Scientist: The target is a DUF3848 domain-containing protein from Flavonifractor.

Target sequence: MRYLEQFFYGNMDPQARESIHPEAMRKVQRTLSDLEKWLLEQLEEPQRDRFLAYTDAWSELNARCDLDSFVCGFRMGARLILDTFMTEEE

Starting nanobody: QVQLQESGGGLVQAGESLRLSCAASGGTFSIKSMGWFRQAPGKEREFVASILWDTDVTYAMDFVKGRFTISRDNSKNTLYLQMNSLKPEDTAVYYCAATNFRRLRLYPDTVDYWGQGTQVTVSS

Colleague: All structures and outcomes here are computed, with each effect coming from a comparison of predicted interfaces rather than a measurement.

Scientist: Numbering the nanobody sequentially, the first round is D54N+L104P. In CDR2, D54 rests against the target's Q29, and in CDR3, L104 lies on the target's E36, K37 and L40. What happens?

Colleague: The variant is far less likely to bind, by the model, which cannot place it reliably. Proline may distort CDR3 and cover less of the target's helix, but either edit could be responsible.

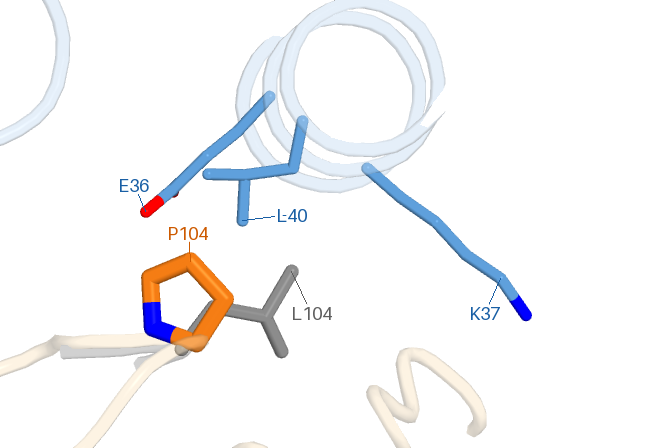
L104P laid onto the earlier pose near target E36, K37 and L40, with the old side chain gray, the new one orange and target residues blue. In every panel, a dashed line is a polar contact in that particular model; the description keeps to bonds found in a majority of the models.

Scientist: What about T55V+R103M? The binder's T55 touches target Q29 and R30 and hydrogen-bonds to S33, with a backbone hydrogen bond to R30. R103 forms a salt bridge with target D56.

Colleague: That ranks far lower, and the docking is uncertain. Removing a hydroxyl and a positive charge plausibly costs polar bonds from both loops, though their shares can't be separated here.

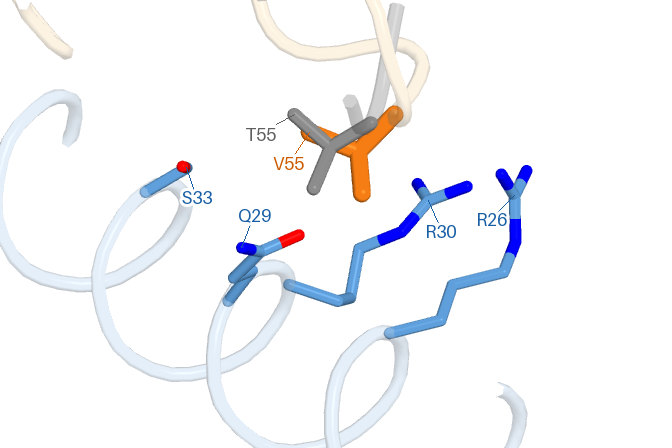
T55V beside target Q29, R30 and S33.

Scientist: And L104H alone, replacing the leucine against target E36, K37 and L40?

Colleague: It is predicted to weaken binding. No dependable structure emerges, but I infer that a flat, polar ring suits target L40 and its neighbors less well than an aliphatic side chain.

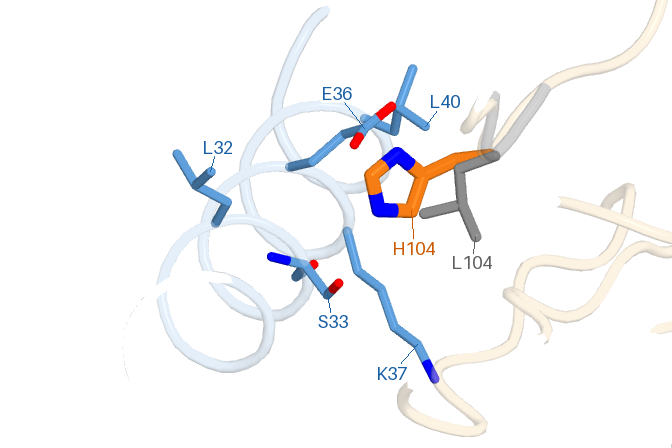
L104H laid onto the earlier pose, near target E36, K37 and L40.

Scientist: Next is V57P+Y59V in CDR2. V57 meets the target's S33 and K37, and Y59 leans on its L40.

Colleague: The pair is predicted to be very harmful, and its position on the target is unresolved. Proline could disturb the backbone next to binder T58, which hydrogen-bonds to target K37, and valine may be too short to reach L40.

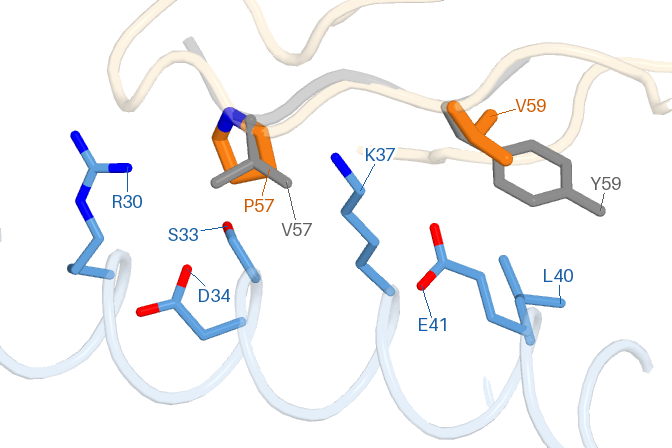
V57P+Y59V laid onto the earlier pose, facing target S33, K37 and L40.

Scientist: How does L52I fare? That CDR2 leucine sits against target S33.

Colleague: It ranks lower, with no trustworthy placement. Branching closer to the backbone might crowd the loop, but the contacts don't explain the result.

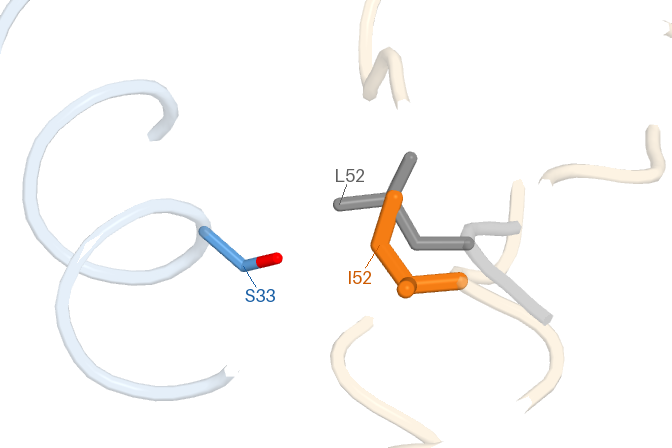
L52I next to target S33.

Scientist: Then F29N+N100L. F29, in CDR1, touches target A16, while N100, in CDR3, has no consistent contact with the target.

Colleague: This design is more likely to bind, by the model, and becomes the baseline. The binder's N29 stays against A16 and adds a hydrogen bond to D13 in a target loop, where an amide may suit better than a phenyl ring. L100 has no regular contact either, yet could influence the shape of CDR3, so neither edit gets sole credit.

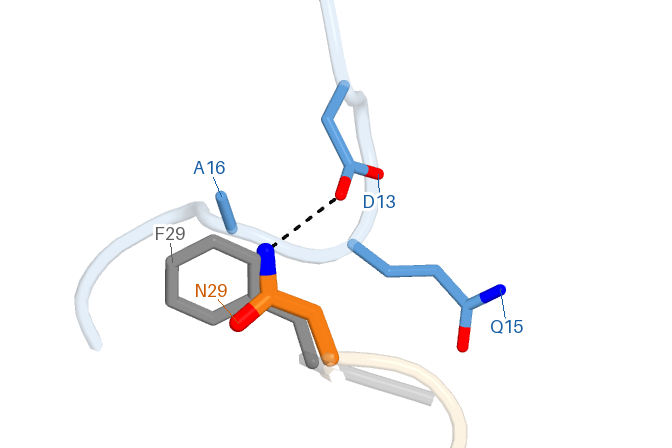
F29N with target D13, Q15 and A16.

Scientist: On that baseline, L104 contacts target K37 and L40. What does L104I do?

Colleague: It is predicted to strengthen binding and is carried forward. Isoleucine touches the target's E36, L40, L52 and T55. The binder's R103 also gains a salt bridge to target E60, while the binder's L52 eases away from target S33. Isoleucine is about as hydrophobic as leucine, so its shape probably fits better among these helical residues.

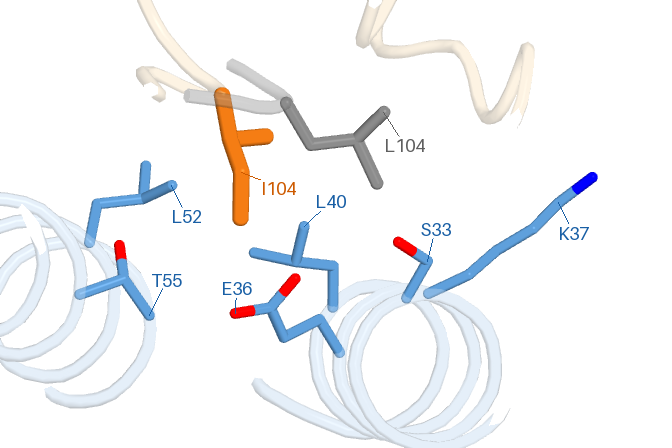
L104I among target E36, L40, L52 and T55.

Scientist: Now T55R, where the binder's threonine nestles against target Q29, R30 and S33 and hydrogen-bonds to the latter two.

Colleague: The model predicts much weaker binding. Arginine still touches Q29 and bonds to S33, but loses R30. Binder D54 also leaves target Q29, and binder R102 loses its contact with target L32 and its bond to S33. A long, positive side chain seems a poor fit in this close space beside the target's own arginine.

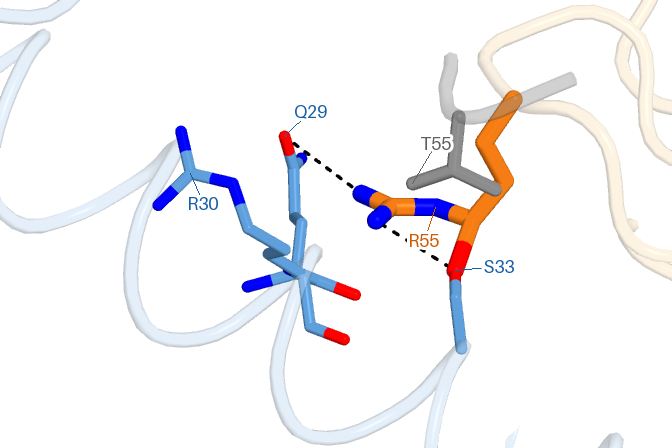
T55R by target Q29, R30 and S33.

Scientist: What of R102N+I104V? R102 touches target L32, hydrogen-bonds to S33, forms a salt bridge with E36 and bonds through the backbone to S59. I104 fits against the target's E36, L40, L52 and T55.

Colleague: It ranks far below the baseline, and the model settles on no clear arrangement. Asparagine cannot make the salt bridge and valine fills less space, so both shortenings may contribute.

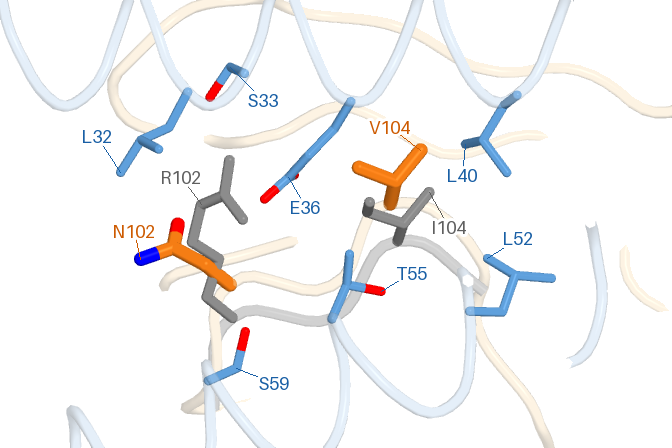
R102N+I104V with target L32, S33, E36, L40, L52 and T55.

Scientist: Also in CDR3, F101 lies over target E60 and A63. How about F101I?

Colleague: That is predicted to be helpful, and it joins the baseline. Isoleucine contacts target S59 and A63, and binder Y59 now reaches the target's L52 too. A more compact hydrophobic group may let the loop sit better against these small helix residues.

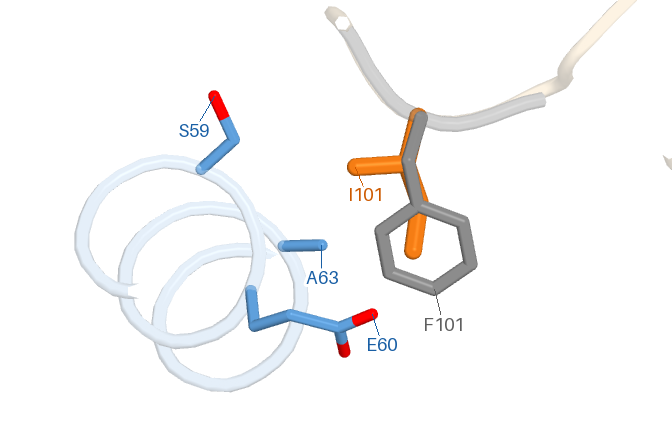
F101I against target S59, E60 and A63.

Scientist: And R103Y? The arginine forms salt bridges with target D56 and E60.

Colleague: It ranks about level, so the baseline keeps arginine. Tyrosine lies against both acids and hydrogen-bonds to E60, while binder Y59 loses touch with target L52. Ring contact and a hydroxyl apparently make up for the lost charge.

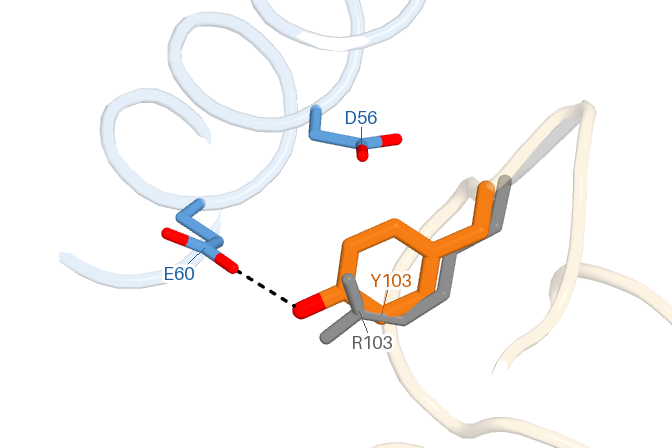
R103Y beside target D56 and E60.

Scientist: This round is S30T+D54S. In CDR1, S30 only grazes target Q15, and D54 rests on target Q29.

Colleague: The pair is predicted to be harmless, with no real gain, and is not kept. Binder T30 makes fuller contact with Q15, while S54 only brushes Q29. The changes may cancel, or both may matter little.

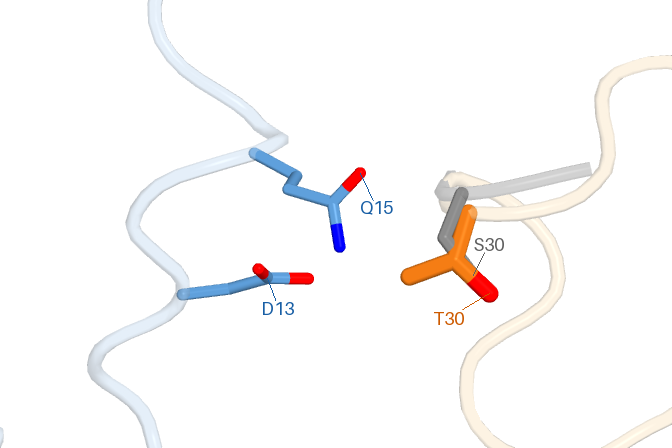
S30T near target D13 and Q15.

Scientist: What about D54V+T55I? That alters the binder's contact with target Q29 and the threonine that hydrogen-bonds to target R30 and S33.

Colleague: Binding is far less likely, by the model, and no reliable complex forms. Adjacent branched, hydrophobic residues probably suit this polar patch badly, and isoleucine has no hydroxyl to offer S33.

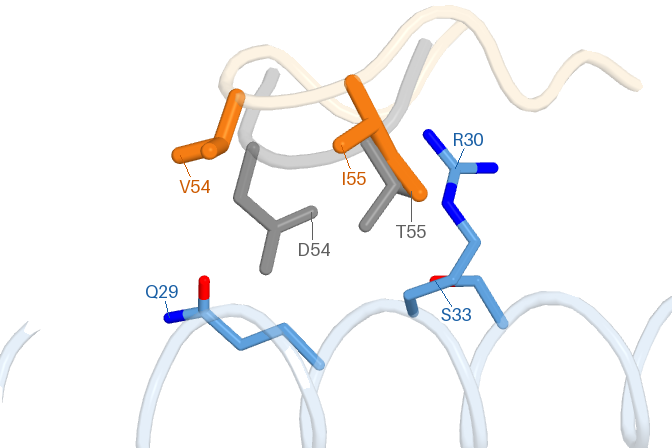
D54V+T55I laid onto the earlier pose, by target Q29, R30 and S33.

Scientist: Consider R102K, at the arginine that engages target L32, S33, E36 and S59.

Colleague: It is predicted to be harmful. Lysine keeps the salt bridge to E36 and the backbone bond to S59, but neither the L32 contact nor the bond to S33. Charge alone seems insufficient, as arginine's broad guanidinium group can serve several partners at once.

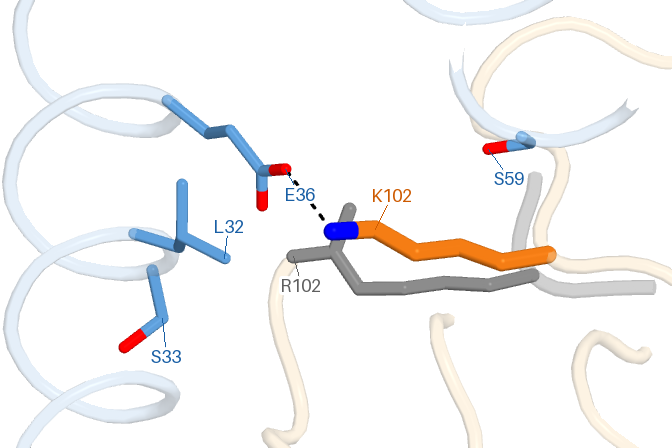
R102K with target L32, S33, E36 and S59.

Scientist: Then L52S+Y107Q. The binder's L52 now just skims target S33 and E36, and Y107, in CDR3, lightly touches target D49 and D56.

Colleague: That ranks lower. Neither new residue holds a contact. Binder R105 gains a salt bridge to target D49, but binder D54 loses target Q29, and binder T55 loses its contact and backbone bond with target R30. The leucine may brace CDR2, which would also fit the L52I result, though Y107Q could share the blame.

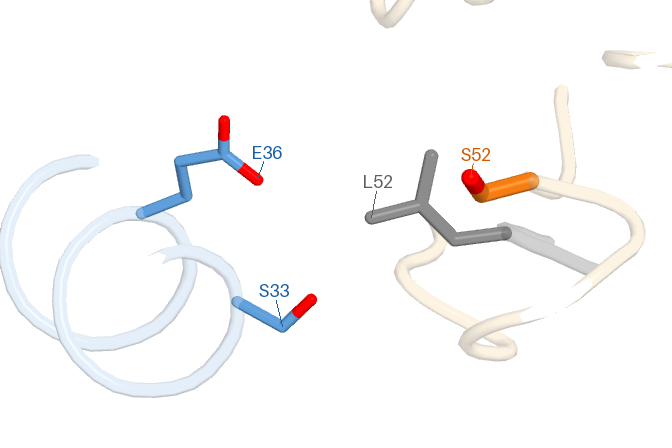
L52S near target S33 and E36.

Scientist: How does Y59T do? The tyrosine spans the target's L40 and L52.

Colleague: It is predicted to weaken binding. Threonine hardly reaches L40, binder I104 loses its own contact with L40, and a salt bridge between framework D62 and target R48 disappears. The large ring seems to hold this hydrophobic cluster together.

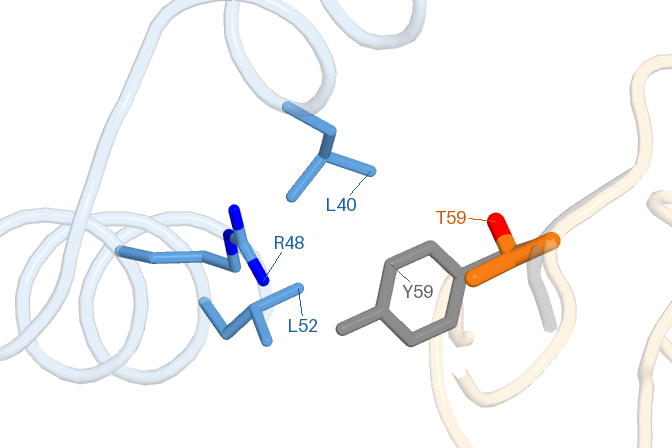
Y59T with target L40, R48 and L52.

Scientist: And T55V by itself? The binder's threonine still touches target Q29, R30 and S33, with hydrogen bonds to R30 and S33.

Colleague: The variant is less likely to bind, by the model. Valine touches the same residues and retains the backbone bond to R30, but the bond to S33 goes, as does binder D54's contact with Q29. Since the side chains are so alike in shape, the hydroxyl probably matters. Arginine kept a bond to S33 and still fared badly, so size appears to count too.

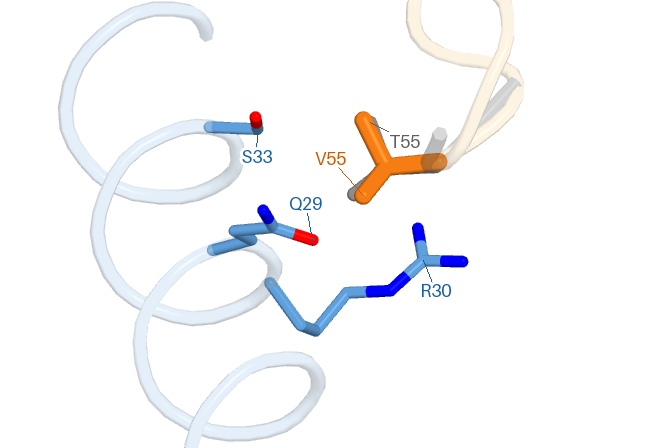
T55V against target Q29, R30 and S33.

Scientist: Now V57S+R103Y+Y107R. V57 lies on target S33 and K37, R103 pairs with target D56 and E60, and Y107 grazes target D49 and D56.

Colleague: Together they are predicted to strengthen binding, and all are kept. Binder S57 touches S33 and K37 only lightly, while its neighbor T58 gains another hydrogen bond to K37. Y103 lies on D56 and E60 and bonds to E60. R107 forms a salt bridge with D56, and binder R105 gains one with D49.

R103Y alone made little difference, so the gain presumably needs one or both of the other edits. One reading is that R107 takes over the pairing with D56 while tyrosine covers the helix.

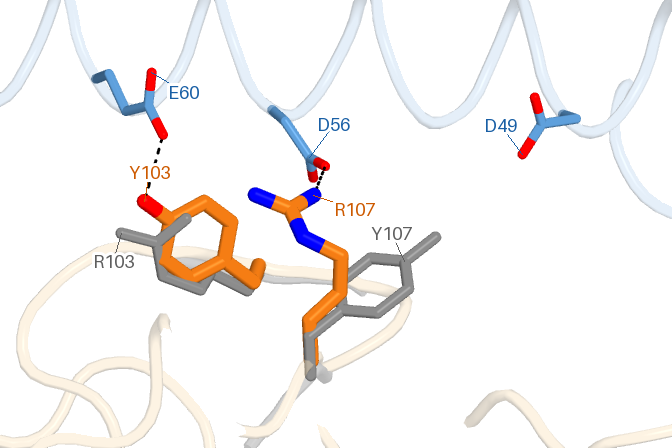
R103Y and Y107R facing target D49, D56 and E60.

Scientist: Which design comes out best overall?

Colleague: That last one, carrying F29N+V57S+N100L+F101I+R103Y+L104I+Y107R. It ranks far higher than the start, and its interface is predicted with confidence.

Final nanobody: QVQLQESGGGLVQAGESLRLSCAASGGTNSIKSMGWFRQAPGKEREFVASILWDTDSTYAMDFVKGRFTISRDNSKNTLYLQMNSLKPEDTAVYYCAATLIRYIRLRPDTVDYWGQGTQVTVSS

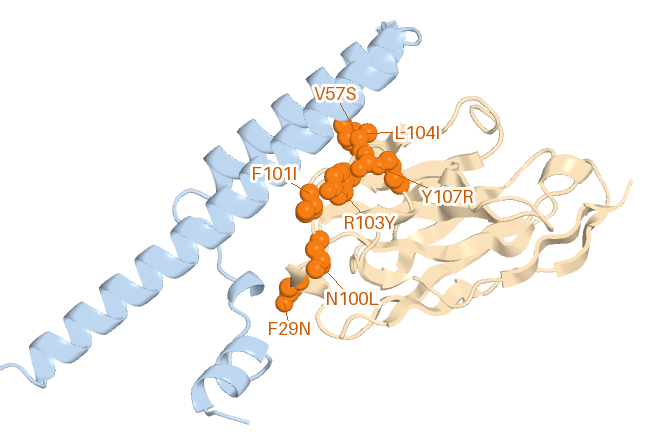
The whole final complex, with the target pale blue, the binder pale orange and side chains that differ from the start as orange spheres.

Scientist: So what does this target want from a binder?

Colleague: The predictions favor a grip on its helices by CDR2 and CDR3. On the polar stretch from target Q29 to E36, they favor a small hydroxyl-bearing threonine at binder position 55 and arginine at 102, both bonding to target S33. Around target L40 and L52, they favor the large ring of binder Y59 and isoleucine at 104. Near target A63, isoleucine at binder position 101 is preferred to phenylalanine.

The target's acidic D49, D56 and E60 are met by binder R105, R107 and Y103, with position 103 accepting arginine or tyrosine. At the edges, binder N29 bonds to target D13, T58 to target K37 and D62 to target R48, though none of these is tested alone.

The predictions argue against bulky or purely hydrophobic residues at binder position 55, lysine at 102, histidine at 104 and a short side chain at 59. The binder's L52 looks best left alone despite its light contact. Prolines at 57 and 104 are suspect too, although each appears only alongside another edit.